Client: The target is a bacterial AraC-like DNA-binding protein: MLVNLTVPSPGRRWTVQTMAEQAAMSRTTFAFRFKETVGLSPMEYLTRWRMMLAADRLTHSRDSVSEVSLALGYESEKSFSTAFKRVMNCSPRQYSRQRKAGTNNVDVGV

My starting nanobody is: EVQLVESGGGLVQPGGSLRLSCAASGFSLLFNAMSWVRQAPGKGLEWIGRIDPIGITFYNPSLKSLVTISRDNSKNTLYLQMNSLRAEDTATYYCAKDKSGFFGFGPGLYGLDYWGQGTTVTVSS

A model of the two together, with the target as the first chain:
Amino acid sequence: MLVNLTVPSPGRRWTVQTMAEQAAMSRTTFAFRFKETVGLSPMEYLTRWRMMLAADRLTHSRDSVSEVSLALGYESEKSFSTAFKRVMNCSPRQYSRQRKAGTNNVDVGV
Amino acid sequence: EVQLVESGGGLVQPGGSLRLSCAASGFSLLFNAMSWVRQAPGKGLEWIGRIDPIGITFYNPSLKSLVTISRDNSKNTLYLQMNSLRAEDTATYYCAKDKSGFFGFGPGLYGLDYWGQGTTVTVSS
């Protein structure tokens, strides 16, 4: 069965429960179907999507790491940087320096 | 304003390959799932596959071995690679933006809210 979800903003404070409510499913059913269909947990998917958007902003805007982290729903730059480094294998500041100097694009998760 | 422009169609011999492009403007592939859909002359719409905002692809099982969906985020452009083409692959090919959002799962035409004008592929011996 298709699971139709709308996530209007990746920066919104999401939990598995609030995502499941959007899908009109129990939390357990939603998490299971999401993992089976997508291959990632719902929260890991959201984290990877946020990091891809962060990488794009760090490359193409003048926003600070702090500004990007807040726009993507992180309450602290430290928690954002930890997630970014885990997903992207470098810090947000390193990423910004490398990308502005090298002008490369990165497609997270593929 | 949302625009989708397909290109790369044309005449190809059976067994040939072709890569179609879909240039998107007015929105970012980083925020939207995208689908490829085709319509053979006189037939209904057939969903080919989907790529989501983080690059995960989903395919119609009957077409999975024939097609590959990819994208170039720097050009905001979606691609469909087709190989080993047959006469039955003759169709108009469309890219479409998926309004049902970022977690739309599986095959389907539901939620495709903006479509390109299409590019025609003819496979003829």
């Amino acid at each position: 069965m298709l699971v139709n979800l709308t996530v209007p903003s990746p920066g919104r404070r999401w939990t598995v429960q609030t995502m499941a409510e959007q899908a009109a499913m129990s939390r357990t059913t939603f998490a299971f179907r999401f993992k089976e269909t997508v291959g990632l947990s719902p929260m890991e998917y959201l984290t990877r999507w946020r990091m891809m958007l962060a990488a794009d902003r760090l490359t193409h805007s003048r926003d600070s790491v702090s500004e990007v982290s807040l726009a993507l729903g992180y309450e602290s730059e430290k928690s954002f940087s930890t997630a970014f480094k885990r997903v992207m294998n470098c810090s947000p500041r390193q990423y910004s320096r490398q990308r502005k100097a090298g002008t490369n694009n990165v497609d997270v998760g593929v | 304003e949302v625009q989708l422009v397909e290109s790369g169609g044309g005449l190809v011999q059976p067994g040939g390959s072709l890569r179609l492009s879909c240039a998107a403007s007015g929105f970012s592939l980083l925020f939207n799932a995208m689908s490829w859909v085709r319509q053979a002359p006189g037939k209904g719409l057939e969903w080919i596959g989907r790529i989501d905002p983080i690059g995960i692809t989903f395919y119609n099982p009957s077409l999975k071995s024939l097609v590959t969906i990819s994208r170039d985020n720097s050009k905001n452009t979606l691609y469909l690679q087709m190989n080993s083409l047959r006469a039955e692959d003759t169709a108009t090919y469309y890219c479409a933006k998926d309004k049902s959002g970022f977690f739309g799962f599986g095959p389907g035409l539901y939620g495709l809210d903006y479509w390109g004008q299409g590019t025609t592929v003819t496979v003829s011996s």

Consultant: All structures and effects on binding here are a prediction model's presumably reasonable guesses, not measurements.

Client: Is L30->S predicted to strengthen or weaken binding?

Consultant: Predicted to weaken it greatly. In CDR1, L30 rests against target L53 and D56, and its backbone hydrogen-bonds to target W49. The mutant cannot be placed reliably, but serine is probably too small and polar to cover that surface. The starting design remains the baseline.

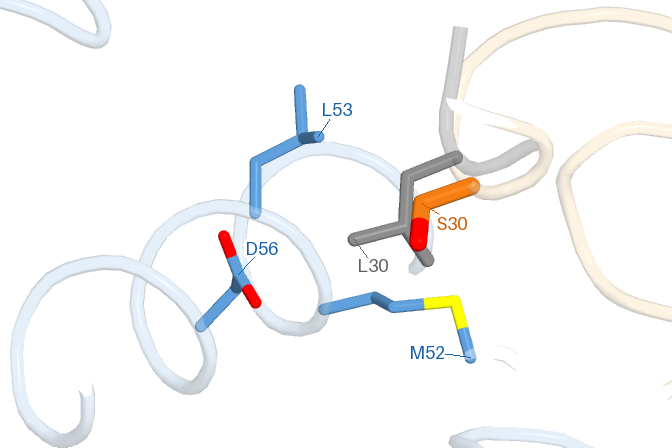
L30->S is overlaid on the earlier pose, with the old side chain gray, the new one orange and target M52, L53 and D56 blue. Throughout, dashed lines are the polar contacts of just the one model drawn; the text goes by what most predictions agree on, which may be fewer bonds.

Client: In which direction does I54->V push binding?

Consultant: Downward, in the prediction. I54 in CDR2 lies against target Y45, R48 and W49. Valine is one carbon smaller and may fill that space less well, though its pose is too uncertain to tell.

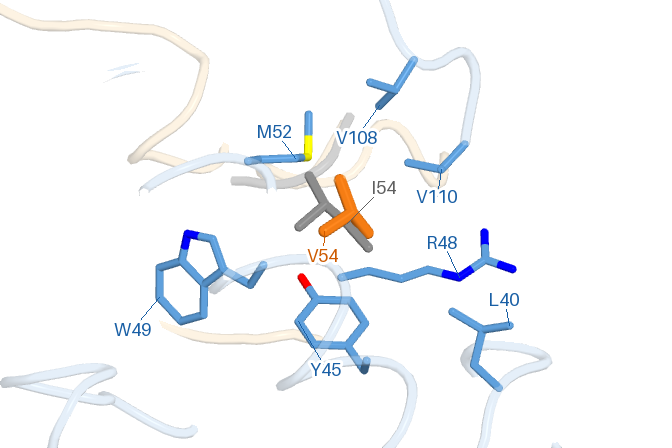
I54->V is shown with target Y45, R48 and W49.

Client: Would ordering F31->R give me a better binder?

Consultant: Yes, a better one is predicted. This CDR1 phenylalanine touches target P10 and L53, while arginine keeps only L53. The contacts don't explain the gain, though a long side chain with a polar tip may suit a partly exposed site. This mutant becomes the baseline.

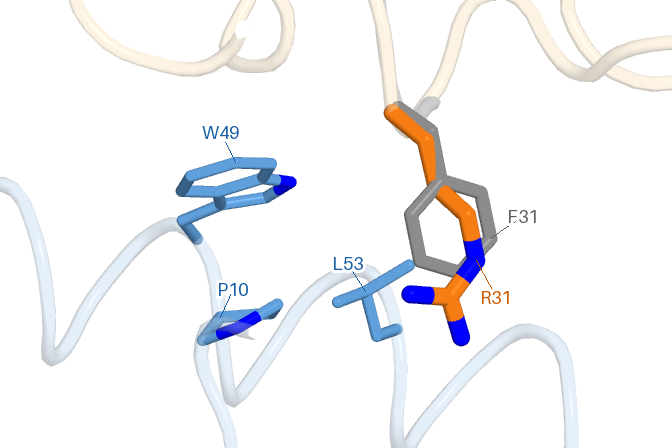
F31->R is shown with target P10, W49 and L53.

Client: Is binding preserved with F58->Y?

Consultant: Preserved and improved, as modelled. In CDR2, tyrosine only grazes target T37 and V38, where phenylalanine sits snugly, and binder F102 trades target V7 and W49 for N4. The hydroxyl may suit an exposed edge, but the contacts offer no clear cause. The substitution is carried forward.

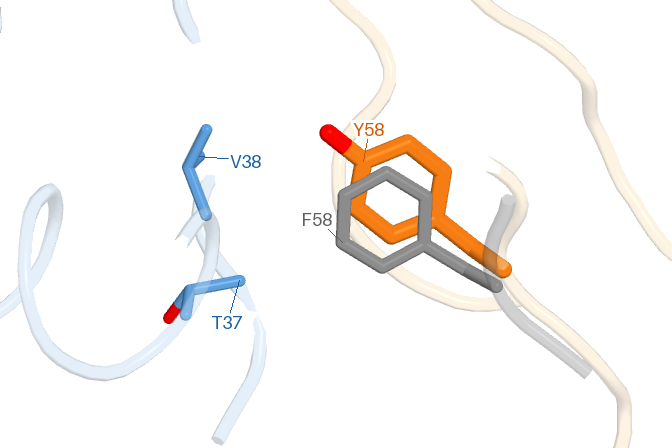
F58->Y is shown with target T37 and V38.

Client: Is complex formation favoured or disfavoured by P53->S?

Consultant: Strongly disfavoured, the prediction says. Either residue at this CDR2 position touches target W49, but the binder shifts, its F102 leaving target N4 for Y45 and W49. A small polar side chain is probably a poorer partner for tryptophan than proline's nonpolar ring.

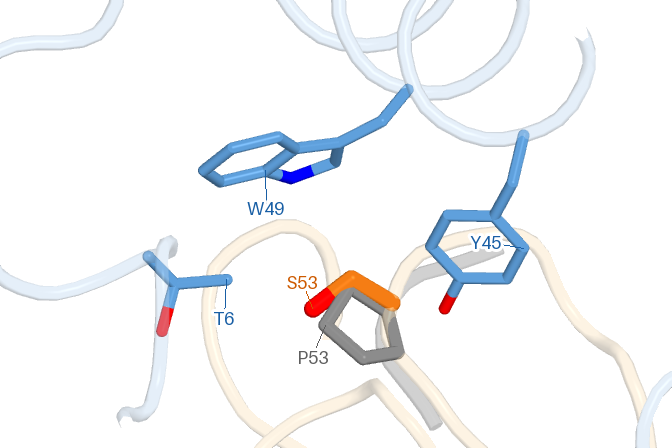
P53->S is shown with target T6, Y45 and W49.

Client: Does G106->V weaken or strengthen the association?

Consultant: It weakens the computed association. G106 in CDR3 has no consistent target contact, whereas valine reaches target N4 and binder F105 picks up target L2. Added contacts don't explain a loss; perhaps the loop needs glycine's backbone freedom.

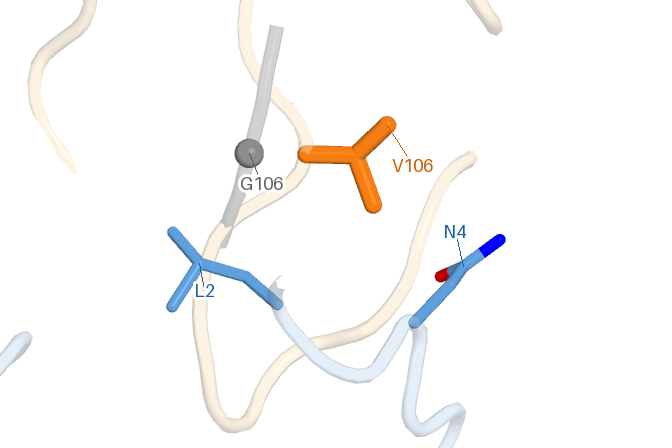
G106->V is shown with target L2 and N4.

Client: On the present baseline, is I54->V predicted to strengthen or weaken binding?

Consultant: Predicted to weaken it sharply. Valine still meets target Y45, R48 and W49, while binder F102 moves from target N4 to V7, L46 and W49. Isoleucine's extra carbon seems to matter for a close fit, even with the same neighbours.

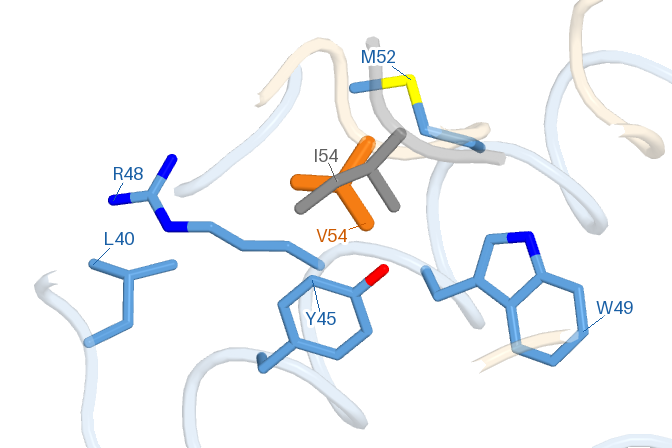
I54->V is shown with target Y45, R48, W49 and M52.

Client: Which way does R31->L push binding?

Consultant: Downward, as modelled. Leucine retains the contact with target L53, and binder F102 exchanges target N4 for V7 and Y45. Like phenylalanine, leucine lacks a polar end, which may be the drawback.

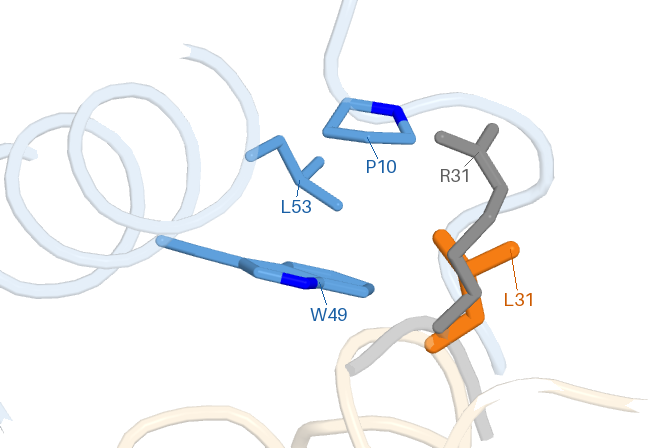
R31->L is shown with target P10, W49 and L53.

Client: Would D52->R give me a better binder than I have now?

Consultant: No, a much worse one is expected. D52 in CDR2 hydrogen-bonds to target Y45. Arginine lies against target V38 and Y45 without that bond, and the binder repositions. A short carboxylate can accept a bond from tyrosine's hydroxyl, a job arginine is unlikely to do.

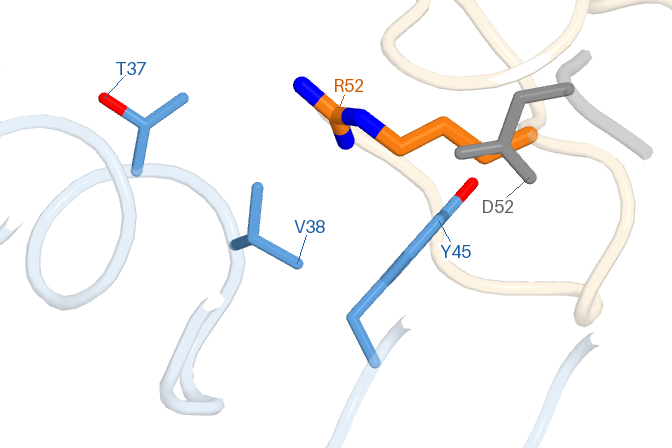
D52->R is shown with target T37, V38 and Y45.

Client: Is binding preserved in the G104->L mutant?

Consultant: Yes, predicted binding is essentially preserved. This CDR3 glycine brushes target V3, and leucine merely brushes target L5, so the added bulk apparently finds little to grip. The baseline keeps glycine.

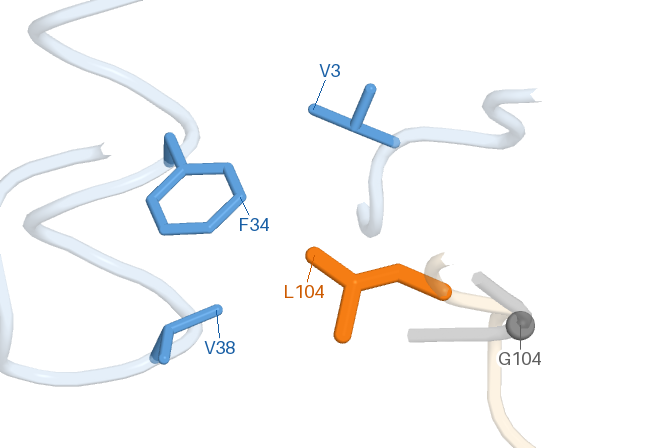
G104->L is shown with target V3, F34 and V38.

Client: Does P53->V favour or disfavour complex formation?

Consultant: It is predicted to favour it. Valine keeps proline's contact with target W49 and adds Y45, suggesting that a branched nonpolar side chain suits this aromatic pair. As the binder resettles, its F102 forms a backbone-to-backbone hydrogen bond with target T6, its F103 reaches target M19, and its framework W47 meets target L2. This is the new baseline.

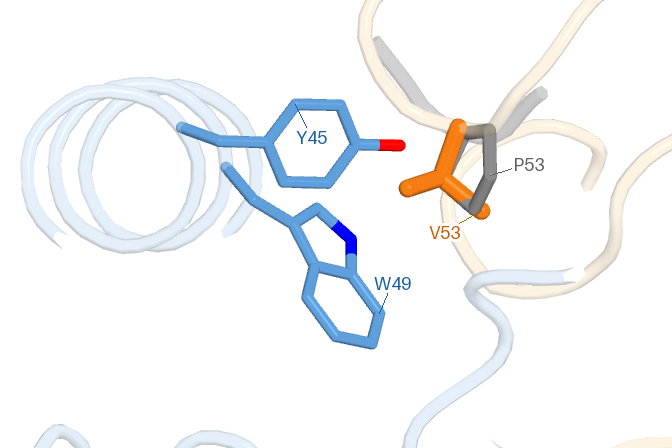
P53->V is shown with target Y45 and W49.

Client: Does R31->S weaken or strengthen the association?

Consultant: It greatly weakens the modelled association. Arginine leans on target L53, but serine scarcely reaches L53 or D56. The pose changes, breaking binder L30's hydrogen bond to target W49 and binder V53's contact with target Y45. Serine is probably too short to brace CDR1.

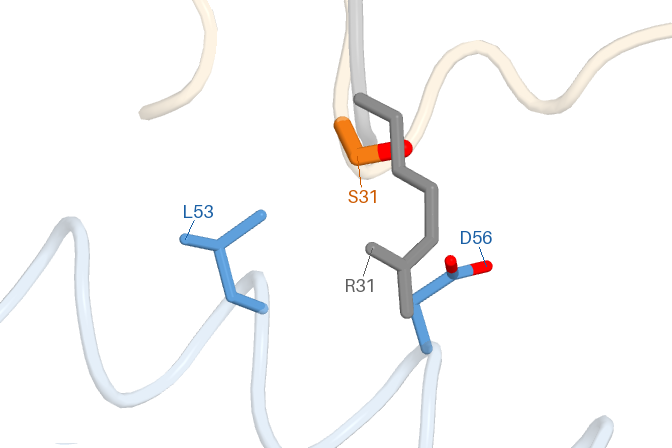
R31->S is shown with target L53 and D56, the old binder overlaid on the new pose.

Client: Is D98->H predicted to strengthen or weaken binding?

Consultant: Predicted to weaken it. D98 in CDR3 only skims target N4, and histidine finds no lasting contact. The binder moves, and its F102 loses the backbone pairing with target T6. The aspartate may act indirectly, by shaping the loop.

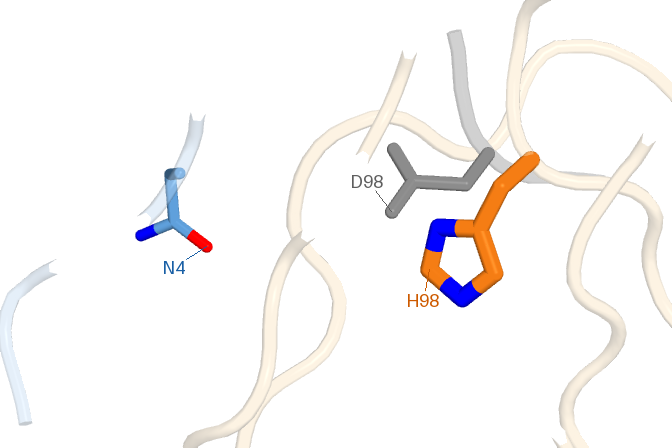
D98->H is shown with target N4.

Client: In which direction does R31->Y push binding?

Consultant: Nowhere much; predicted binding stays put. Tyrosine also rests on target L53. In an altered pose, binder F102 trades its backbone pairing with target T6 for a hydrogen bond to target Y45. Reach and a polar tip may therefore matter more than charge at position 31. Arginine stays in the baseline.

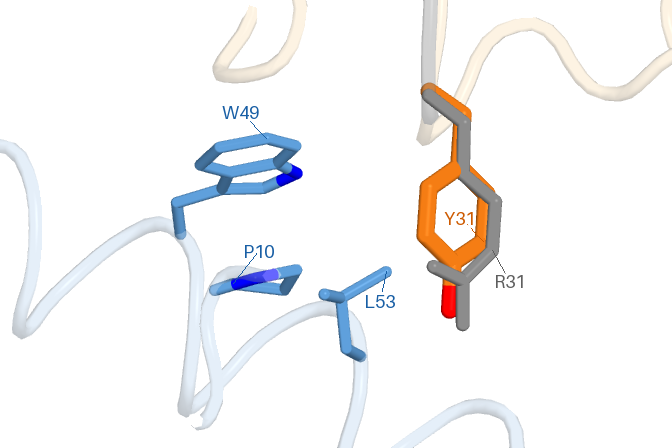
R31->Y is shown with target P10, W49 and L53.

Client: Would ordering D52->Y get me a better binder?

Consultant: No, a worse one is predicted. Tyrosine touches target V38 and Y45 but forfeits aspartate's hydrogen bond to Y45. The pose shifts, and binder I56 loses target Y45. A new salt bridge between binder R71 and target D107 apparently fails to compensate.

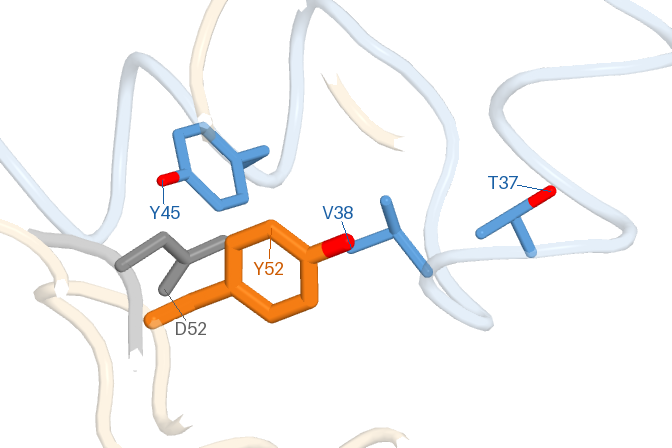
D52->Y is shown with target T37, V38 and Y45.

Client: Is binding preserved with S100->R?

Consultant: Yes, computed binding is about the same. In CDR3, serine grazes target T6 and arginine grazes target N4, so neither seems to contribute much. The binder shifts and sheds contacts with target L2, T6 and V7, at no evident cost. The baseline keeps serine.

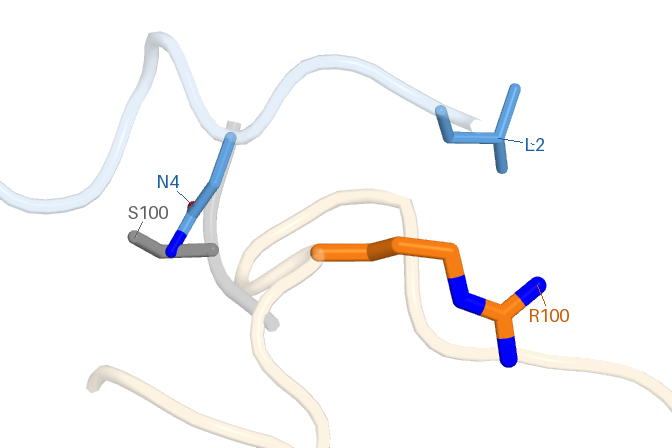
S100->R is shown with target L2 and N4, the old binder overlaid on the new pose.

Client: Is complex formation favoured or disfavoured by N32->T?

Consultant: Disfavoured, according to the prediction. N32 in CDR1 lightly touches target T6, while threonine has no steady partner. The pose moves, and binder F102's backbone pairing with T6 disappears. Asparagine may help position the loops in a way that branched threonine cannot.

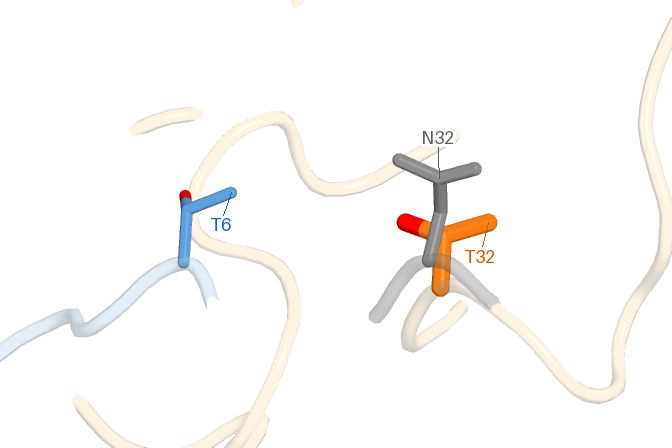
N32->T is shown with target T6.

Client: Does I56->W weaken or strengthen the association?

Consultant: It is expected to weaken it severely. I56 in CDR2 sits against target Y45, as do binder D52, V53 and I54. Tryptophan may overcrowd that cluster, but there is no dependable pose to confirm it.

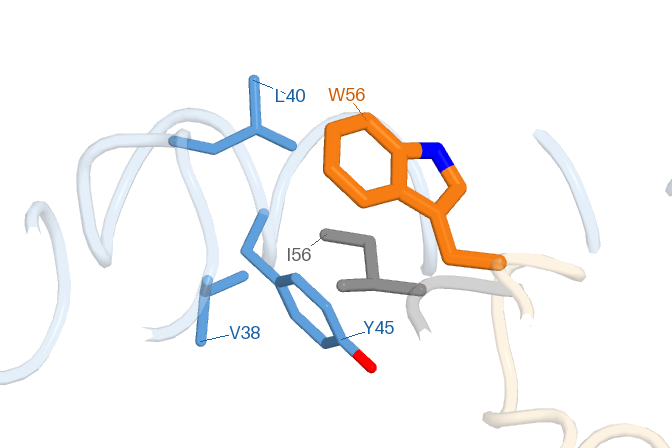
I56->W is shown with target V38, L40 and Y45.

Client: Is L30->Y predicted to strengthen or weaken binding?

Consultant: Predicted to weaken it greatly. Tyrosine hydrogen-bonds to target D56, and binder R31 leaves target L53 for a salt bridge with D56. However, leucine's contact with target M52 and backbone bond to target W49 are gone. With serine also faring badly, the site seems to need a medium-sized nonpolar residue.

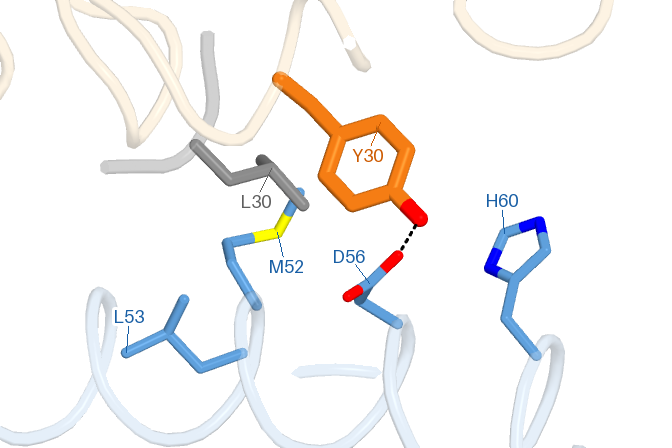
L30->Y is shown with target M52, L53, D56 and H60.

Client: Which design comes out best overall?

Consultant: F31->R + P53->V + F58->Y, which is predicted to bind far better than the start, with moderate confidence in its interface. Its sequence is: EVQLVESGGGLVQPGGSLRLSCAASGFSLLRNAMSWVRQAPGKGLEWIGRIDVIGITYYNPSLKSLVTISRDNSKNTLYLQMNSLRAEDTATYYCAKDKSGFFGFGPGLYGLDYWGQGTTVTVSS

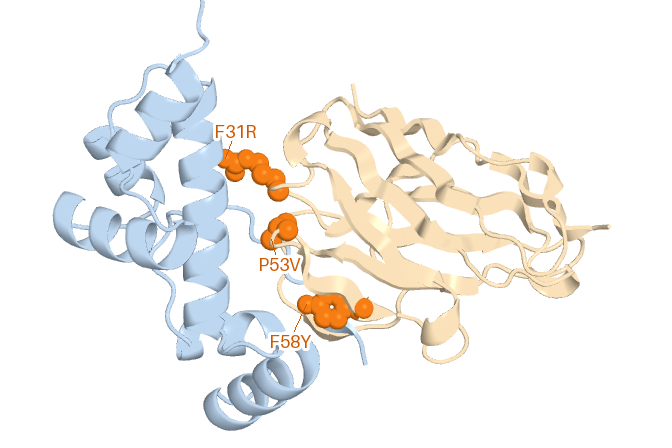
The whole final complex has the target in pale blue and the binder in pale orange, with side chains that differ from the start as orange spheres.

Client: What does this target want from a binder?

Consultant: The predictions favour close nonpolar packing on the target helix bearing Y45, R48, W49, M52 and L53. On the binder, that means leucine at 30, valine at 53 and isoleucine at 54 and 56, with aspartate at 52 hydrogen-bonding to target Y45. They also favour a long, polar-tipped residue at 31, either arginine or tyrosine, and tyrosine over phenylalanine at 58.

In the modelled complex, CDR3 makes backbone hydrogen bonds to target L2, N4 and T6. Its F103 nestles among target L5, V7, W14 and M19, and its F105 among target V3, M25, F30 and F34, though no mutant tests either ring.

Binder positions 100 and 104 tolerate arginine and leucine respectively, while N32, D98 and G106 appear best left alone. The predictions argue most strongly against serine at 30, 31 or 53, a shorter side chain at 54, and bulky replacements at 30, 52 or 56.